Mutations in an antibody Fv designed against a winged helix protein

The target was the RuvB C-terminal winged helix domain-containing protein from Thermoprotei.

Target sequence: MPCRRSNPLDETGKAILKALNELNKPAGCKEIAEKAGLETRKVMGKIRSLLNNGFIERPEKGRYIITEKGRQAVA

Starting Fv, numbered sequentially along each chain: VH: QVQLVQSGAEVKKPGASVKVSCKAFGYTSTNYFIHWVRQAPGQGLEWVGWIYSFLGITNYAQKFQGRVTMTRDTSISTAYMELSRLRSDDTAVYYCARRGHNGTDLPIWGQGTMVTVSS VL: DIQMTQSPSSVSASVGDRVTIACRASESVDDDLNWYQQRPGKAPQLLIYAASNLASGVPSRFSGSGSGTDFTLTINSLQPEDFATYYCQQDEKSPYTFGGGTKLEIK

Predicted complex (target, then binder):
């Protein structure tokens, strides 16, 4: 098992999921960051891990939306 | 293995509405996008929009904004597309399609529903 | 909206031929370009996604190339089942527009 796999549900990941859950619509990294109280580049750096692990979906390039799994992770 | 089965052909008069269904078989997930694509006889493919099953959120091509409504019923794994104020140039086969994991490519298509609008 | 222009609109070819079909986008779509095959009376079927990746079950005689605005579908050694209409589609930005199609006919 690779020891370098990022934890999608660290503090940053959970903040992103909470922000998307409140937004309840497709949103770009800047809008997510504003809602979450994070720097945009921290959101950009976490997004792939959240996507790859099924916590979010990408309905179109640069826009993200929460999944059922993502909502459950921050409920 | 996912399959999409659509409702049968429809014949409508101008000004009417049509509602096409698209039922998914194989497995159920609430996190999928159903795209709708139409094809007028002898013509190419035209993207209509998508619906996200989990939240019921939609994205419509501007051309159809105000005339198309996409909905779903997750309890029966079915998506719907309703097109109102039909015109003769809405005559087309309407396809539902499900996107793959790699973005918005469409590997899985329903068989199509012919909608004919004639006076 | 991103306009997708396919050429040629039709091509006649023989079994065993090599055919190329071009697709041009009105603005960059990076590698967000898909190709579909549609046989008469059937739904489209995905051939290529992300410009160059073969979809599951697609024969290796199909290949895609390009990035940005200019893309090509190549079919090496045509088979009888390849006579169909081919569509490109960009999935960079909604609306996810299709090219006008290229009809491949038996010579």
């Amino acid at each position: 098992m690779p020891c370098r796999r990022s934890n999608p549900l660290d503090e940053t990941g959970k903040a992103i999921l909470k922000a998307l859950n409140e937004l309840n619509k497709p949103a770009g990294c800047k809008e997510i960051a504003e809602k979450a109280g994070l720097e945009t580049r921290k959101v950009m750096g976490k997004i792939r891990s959240l996507l790859n692990n099924g916590f979010i979906e990408r309905p179109e390039k640069g826009r993200y939306i929460i999944t059922e799994k993502g909502r459950q992770a921050v409920a | 293995q996912v399959q999409l089965v659509q409702s049968g052909a429809e014949v409508k008069k101008p000004g009417a509405s049509v509602k096409v269904s698209c039922k998914a078989f194989g497995y159920t997930s609430t996190n999928y996008f159903i795209h709708w694509v139409r094809q007028a006889p002898g013509q190419g493919l035209e993207w209509v929009g998508w619906i996200y099953s989990f939240l019921g959120i939609t994205n419509y091509a501007q051309k159809f904004q105000g005339r198309v409504t996409m909905t779903r019923d997750t309890s029966i794994s079915t998506a719907y597309m309703e097109l109102s104020r039909l015109r003769s140039d809405d005559t087309a086969v309407y396809y539902c399609a499900r996107r793959g994991h790699n973005g918005t490519d469409l590997p899985i298509w329903g068989q199509g529903t012919m909608v004919t609008v004639s006076s | 909206d991103i306009q997708m222009t396919q050429s040629p609109s039709s091509v006649s070819a023989s079994v065993g031929d090599r055919v190329t079909i071009a697709c041009r986008a009105s603005e960059s779509v990076d590698d967000d370009l898909n190709w579909y095959q549609q046989r008469p009376g059937k739904a489209p079927q995905l051939l290529i996604y992300a410009a160059s990746n073969l979809a599951s079950g697609v024969p290796s005689r199909f290949s895609g190339s390009g990035s940005g605005t200019d893309f090509t579908l190549t079919i090496n050694s045509l088979q009888p089942e390849d006579f169909a209409t081919y569509y490109c589609q960009q999935d960079e930005k909604s609306p996810y527009t299709f090219g006008g199609g290229t009809k491949l006919e038996i010579k």

None of these antibodies was made or assayed; all structures and binding effects are predictions.

The first candidate combined heavy Phe33Pro, Phe54Lys, Arg99Leu and Thr104Ser, and was predicted to be severely damaging relative to its parent, the starting design. In the parent, heavy Phe33 lay against target Glu57 and Pro59, heavy Phe54 covered target Thr67, Glu68 and Arg71, and heavy Arg99 formed a salt bridge with target Glu57. The candidate could not be placed reliably, and no single mutation could be blamed.

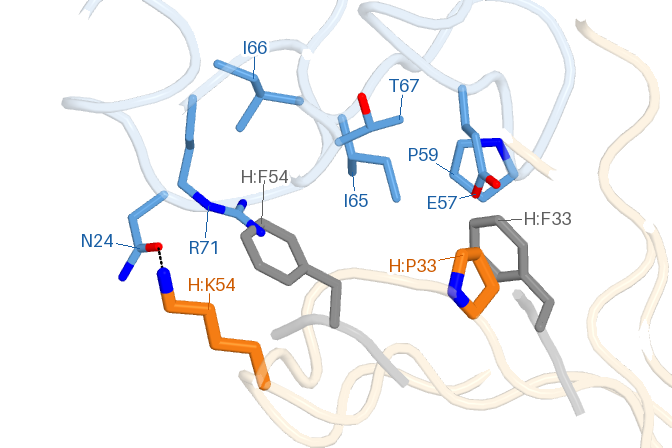
Heavy Phe33Pro and Phe54Lys, with old side chains gray, new ones orange and target residues, including Glu57, Pro59 and Arg71, blue. These views use one predicted model apiece and draw its polar contacts as dashes; the discussion ignores those that don't recur across predictions.

Heavy Asn31Tyr was predicted to be damaging. The asparagine had touched target Thr67 and hydrogen bonded to the backbone of target Glu68, whereas the tyrosine only rested against Glu68. Its ring probably held the polar group too far out to make that bond.

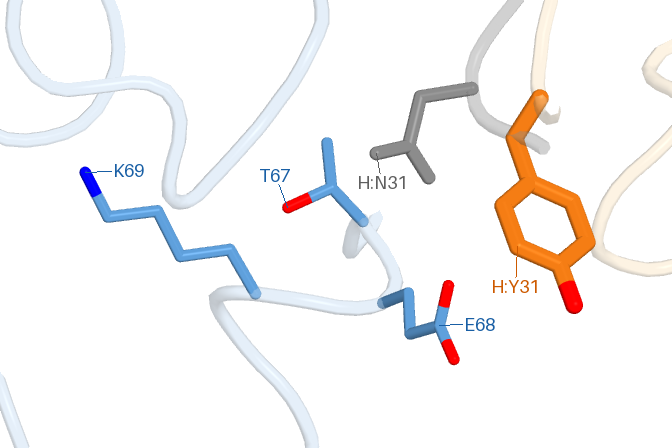
Heavy Asn31Tyr beside target Thr67, Glu68 and Lys69.

Heavy Phe33Val was predicted to be advantageous and gave the next parent. Valine kept the contact with target Pro59 but gave up that with Glu57. Nearby, heavy Tyr52 now reached target Glu57, while heavy Trp50 gained a hydrogen bond to target Glu60 and light Tyr96 settled against the same glutamate. The smaller side chain may have let these aromatic residues fit more closely.

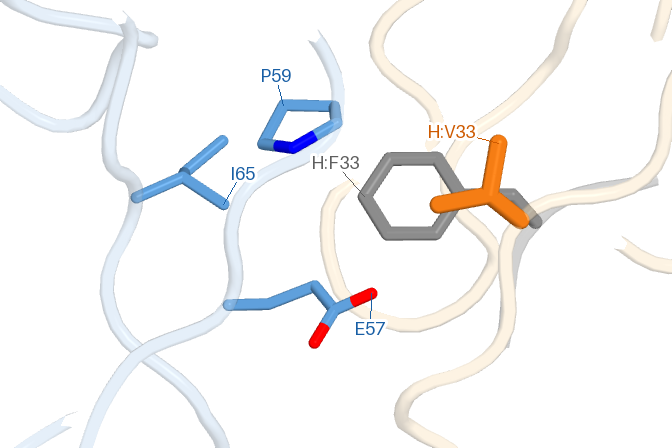
Heavy Phe33Val with target Glu57, Pro59 and Ile65.

Together, heavy Thr30Lys, Trp50Ile, Phe54Trp and Arg99Lys were predicted to be strongly damaging. They replaced the hydrogen-bonding partners of target Glu68 and Glu60, enlarged the ring beside target Arg71 and changed the basic group paired with target Glu57. No dependable model of the complex emerged, so the individual effects remained unknown.

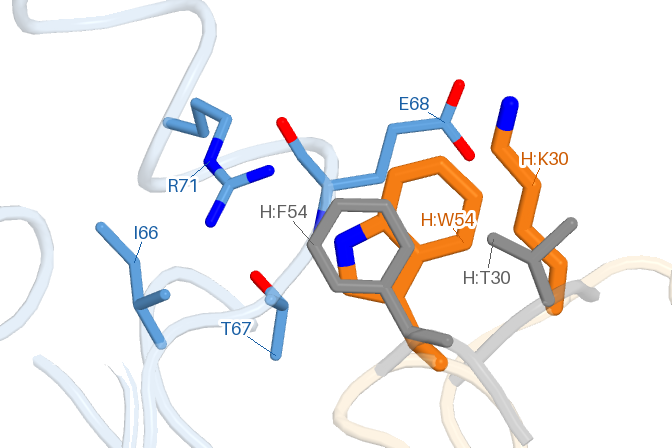
Heavy Phe54Trp and Thr30Lys, laid onto the parent's pose, with target Thr67, Glu68 and Arg71.

The pair of light Glu92Asp and Tyr96Phe was predicted to be advantageous, and both were carried forward. The shorter acid kept its salt bridge to target Lys61, although it no longer lay along that residue. Phenylalanine stayed against target Glu60 without the hydrogen bond that tyrosine had made. The charge pair and the ring contact thus seemed sufficient, but the contacts did not explain the gain.

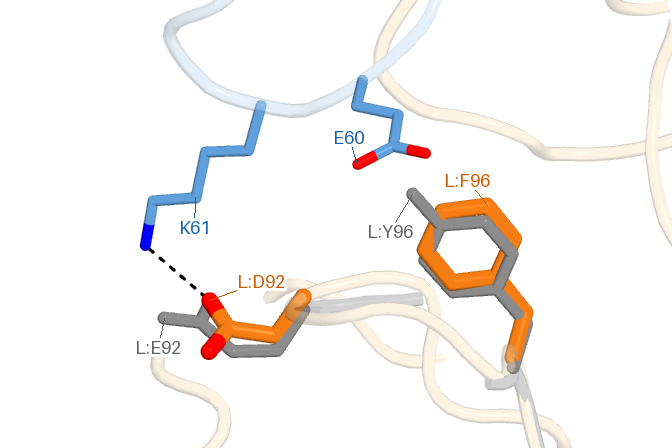
Light Tyr96Phe and Glu92Asp with target Glu60 and Lys61.

The next candidate carried heavy Ile57Val and Asn102Gly, a combination predicted to be advantageous, and it became the parent. Heavy Val57 retained the contact with target Pro26 and added one with Ile65. Heavy Asn102 had only grazed target Arg58, whereas glycine hydrogen bonded to it through its own backbone. Glycine's flexibility may have let CDR-H3 approach the target loop, although neither mutation was examined alone.

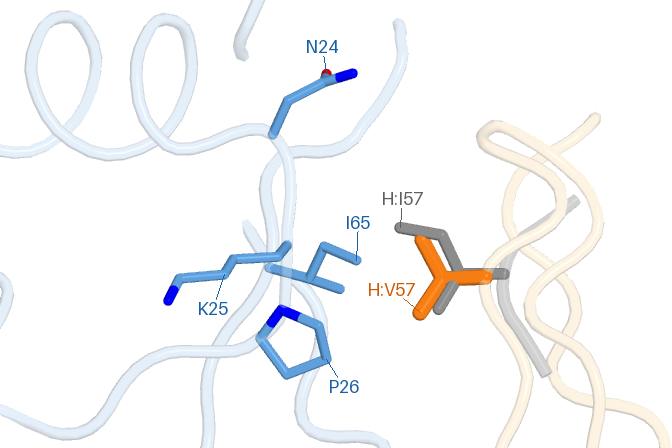
Heavy Ile57Val with target Asn24, Lys25, Pro26 and Ile65.

Heavy Trp50Leu with Phe54Asp was predicted to be severely damaging. The tryptophan had spanned target Pro59 and Glu60 and donated a hydrogen bond to the latter, which a leucine side chain cannot do. Aspartate put a negative charge where a ring had lain against target Glu68 and its neighbours. Either change could have been costly, but the candidate's placement was too uncertain to tell.

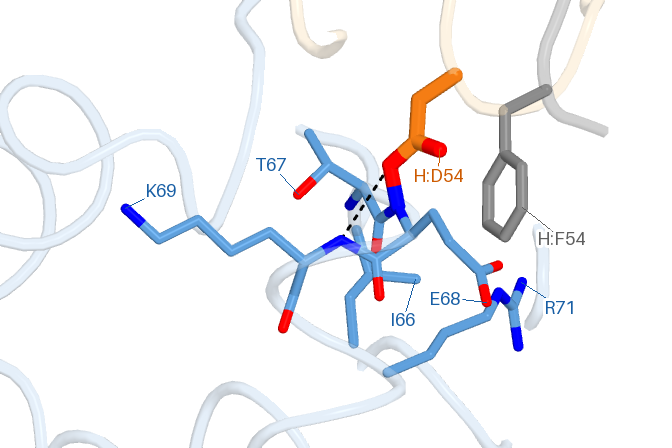
Heavy Phe54Asp near target Thr67, Glu68 and Arg71.

On its own, heavy Tyr52Asp was predicted to be strongly damaging. Tyrosine had contacted target Glu57 and Ile65 and hydrogen bonded to the backbone of Ile66. Aspartate kept only the Ile65 contact. Heavy Leu55 and Val57 also lost their hold on target Ile65, although heavy Phe54 gained a contact with target Ile66. The tyrosine therefore appeared to support the surrounding CDR-H2 contacts, a role poorly suited to a short acid on this hydrophobic and acidic surface.

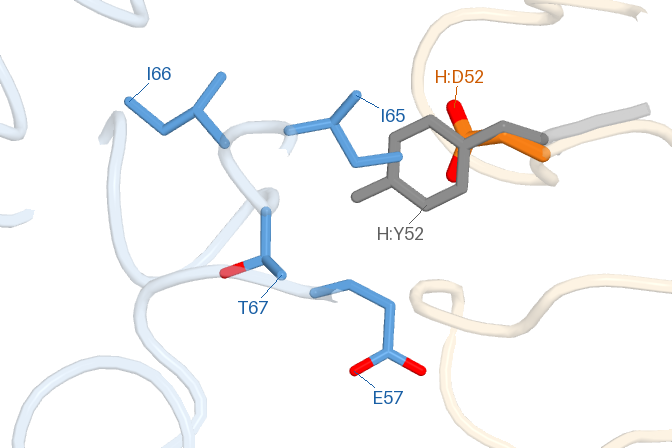
Heavy Tyr52Asp with target Glu57, Ile65, Ile66 and Thr67.

For heavy Trp50Tyr and Tyr52Leu, the joint effect was predicted to be highly damaging. Heavy Tyr50 reproduced the tryptophan's contacts with target Pro59 and Glu60, including the hydrogen bond. Heavy Leu52 touched target Pro59 and Ile65 but had no hydroxyl to offer the Ile66 backbone. Heavy Leu55 also parted from target Asn24, and heavy Val57 from target Ile65. This pattern pointed toward the loss of heavy Tyr52, without isolating it.

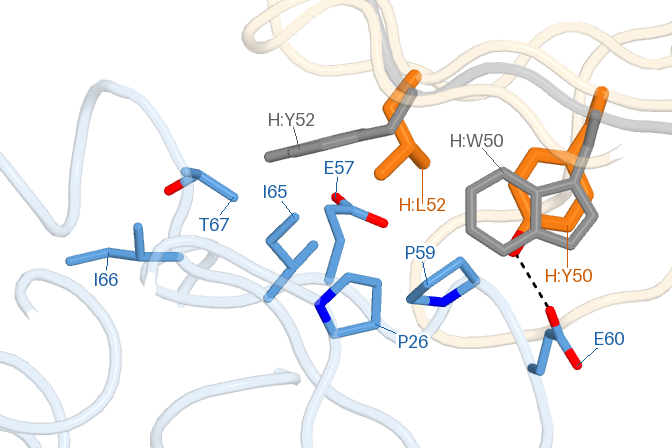
Heavy Tyr52Leu and Trp50Tyr with target residues including Pro59, Glu60, Ile65 and Ile66.

Light Asp92Thr combined with Phe96Asp was predicted to be damaging. Threonine reduced the salt bridge with target Lys61 to a hydrogen bond, and light Asp96 made no lasting contact where the ring had met target Glu60. Both the lost charge pair and an acid introduced near a glutamate could have contributed.

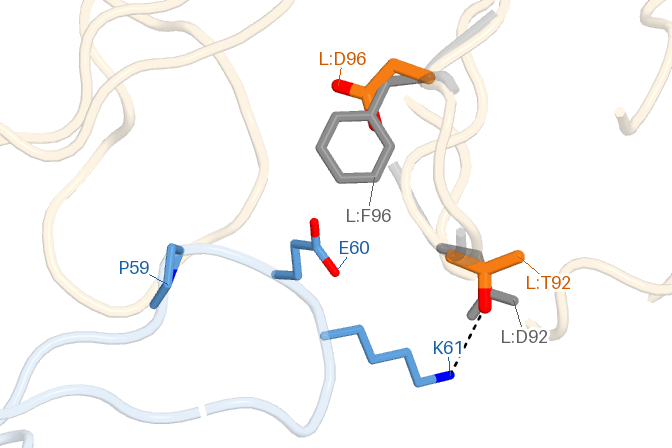
Light Asp92Thr and Phe96Asp with target Pro59, Glu60 and Lys61.

The set of heavy Phe54Lys, Arg99Leu, Thr104Ser and Leu106Phe was predicted to be severely damaging. The antibody shifted on the target: heavy Lys54 lay by target Asn24, away from the phenylalanine's former site, and heavy Phe106 met target Thr67. Heavy Leu99 and Ser104 had no stable partners, and the hydrogen bonds from heavy Thr30 and Trp50 to target Glu68 and Glu60 disappeared. New contacts, including a salt bridge from heavy Arg98 to target Glu57, apparently did not compensate.

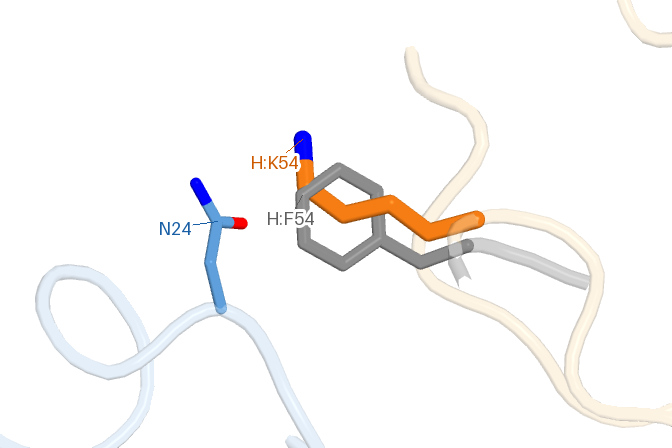
Heavy Phe54Lys near target Asn24, with the parent laid onto the new pose.

Heavy Asn31Asp, Arg99Ala, Gly100Gln and Gly103Thr were together predicted to be advantageous, and all four entered the parent. Heavy Asn31 had by this stage touched only target Thr67. Aspartate also contacted target Glu68 and restored the hydrogen bond to its backbone, despite the closeness of the two negative charges. Heavy Ala99 gave up the salt bridge to target Glu57, which was evidently dispensable in this setting. Heavy Gln100 and Thr103 only brushed the target, while light Ser94 gained a hydrogen bond to target Glu60. The benefit could not be assigned to one mutation.

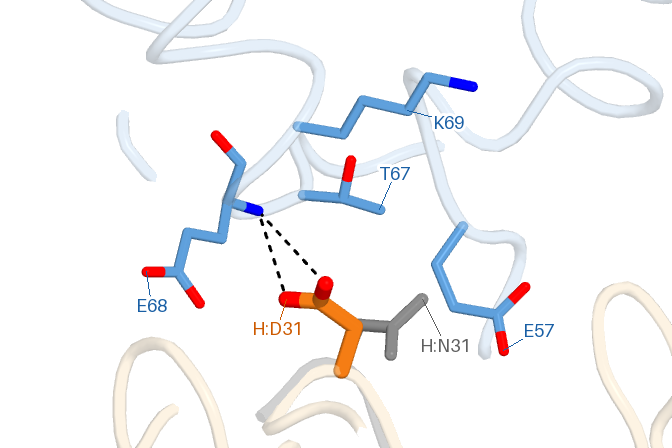
Heavy Asn31Asp with target Glu57, Thr67, Glu68 and Lys69.

When heavy Asp31Phe, Phe54Lys and Thr104Ser were joined by light Phe96Tyr, the result was predicted to be strongly damaging. The antibody moved, leaving heavy Phe31 without a steady partner and heavy Lys54 paired with target Glu57. Light Tyr96 hydrogen bonded to target Glu60, but heavy Thr30, His101 and Gly102 lost bonds to target Glu68, Leu51 and Glu57, respectively. Replacing two residues that had both held target Thr67 and Glu68 may have released that side of the interface.

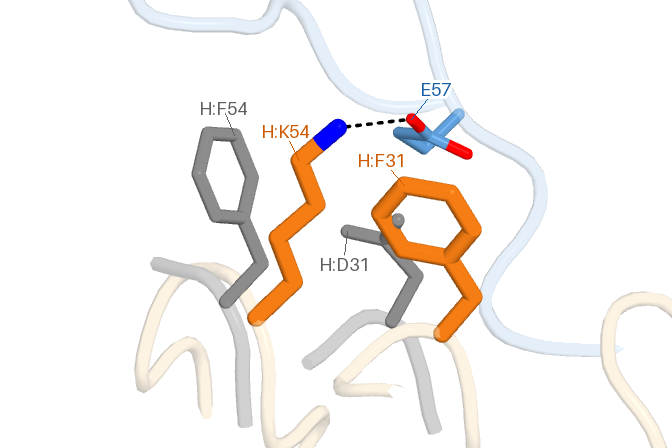
Heavy Asp31Phe and Phe54Lys with target Glu57, the parent being laid onto the new pose.

Another candidate brought together heavy Tyr52Ile and Gly102Leu with light Asp32Trp and Asp92Trp, changes predicted to be severely damaging. They removed the tyrosine bonded to target Ile66, the glycine whose backbone engaged target Glu57 and Arg58, and acids that had paired with target Lys61. The complex could not be modelled with confidence, leaving the share of each loss unresolved.

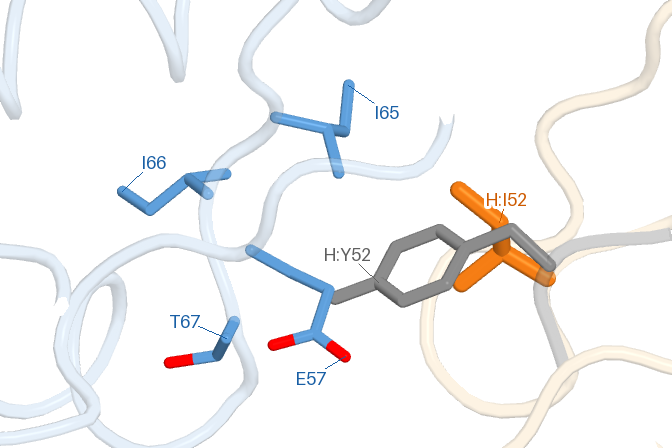
Heavy Tyr52Ile with target Glu57, Ile65, Ile66 and Thr67.

Heavy Asp31Ser was predicted to be tolerated, with essentially no change, and the parent was retained. Serine kept the contact with target Thr67 and the hydrogen bond to the Glu68 backbone, shedding both the packing against that glutamate and the close like charge. These effects may have offset each other, and a small polar group seemed to matter more than its charge.

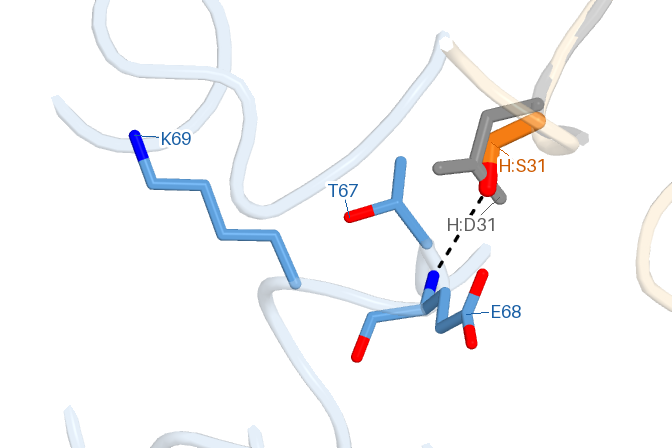
Heavy Asp31Ser beside target Thr67, Glu68 and Lys69.

The best design overall carried heavy Asn31Asp, Phe33Val, Ile57Val, Arg99Ala, Gly100Gln, Asn102Gly and Gly103Thr, with light Glu92Asp and Tyr96Phe. It was predicted to be far better than the starting design, and its interface was modelled with confidence.

Its sequence was: VH: QVQLVQSGAEVKKPGASVKVSCKAFGYTSTDYVIHWVRQAPGQGLEWVGWIYSFLGVTNYAQKFQGRVTMTRDTSISTAYMELSRLRSDDTAVYYCARAQHGTTDLPIWGQGTMVTVSS VL: DIQMTQSPSSVSASVGDRVTIACRASESVDDDLNWYQQRPGKAPQLLIYAASNLASGVPSRFSGSGSGTDFTLTINSLQPEDFATYYCQQDDKSPFTFGGGTKLEIK

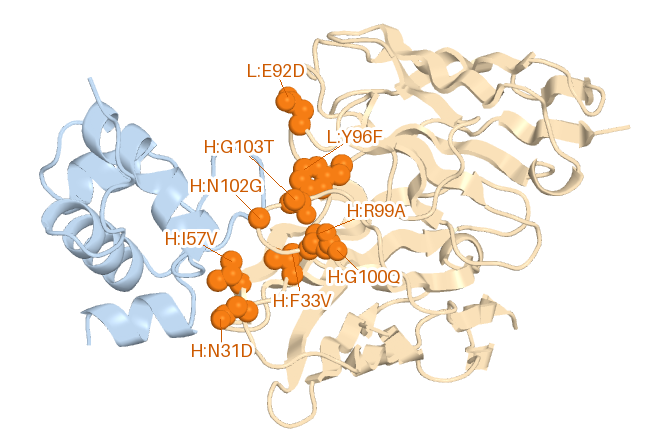
The whole final complex, with the target pale blue, the antibody pale orange and side chains that differ from the start as orange spheres.

Against this target, the predictions favoured an aromatic core in CDR-H2: heavy Trp50 on target Pro59 and Glu60, heavy Tyr52 across target Ile65 and bonded to the Ile66 backbone, and heavy Phe54 on target Thr67, Glu68 and Arg71. The evidence was clearest for the tyrosine, since the other two were changed only in combinations. Around this core they favoured compact residues, namely valine at heavy 33, a small hydrogen-bonding side chain at heavy 31 and, as a pair, valine at heavy 57 with glycine at heavy 102. Heavy Thr30 and His101 supplied further hydrogen bonds. The preferred light chain met target Lys61 with acids at positions 30, 32 and 92, and target Glu60 with a ring at position 96.

The predictions argued against bulky rings at heavy 31 and against replacing heavy Tyr52. Less directly, they disfavoured a charge at heavy 54, an aliphatic residue at heavy 50, and the loss of the light chain acids or the ring at light 96. A salt bridge from heavy 99 to target Glu57 was not required, and candidates that gained new charge pairs while shifting the antibody from its position fared much worse.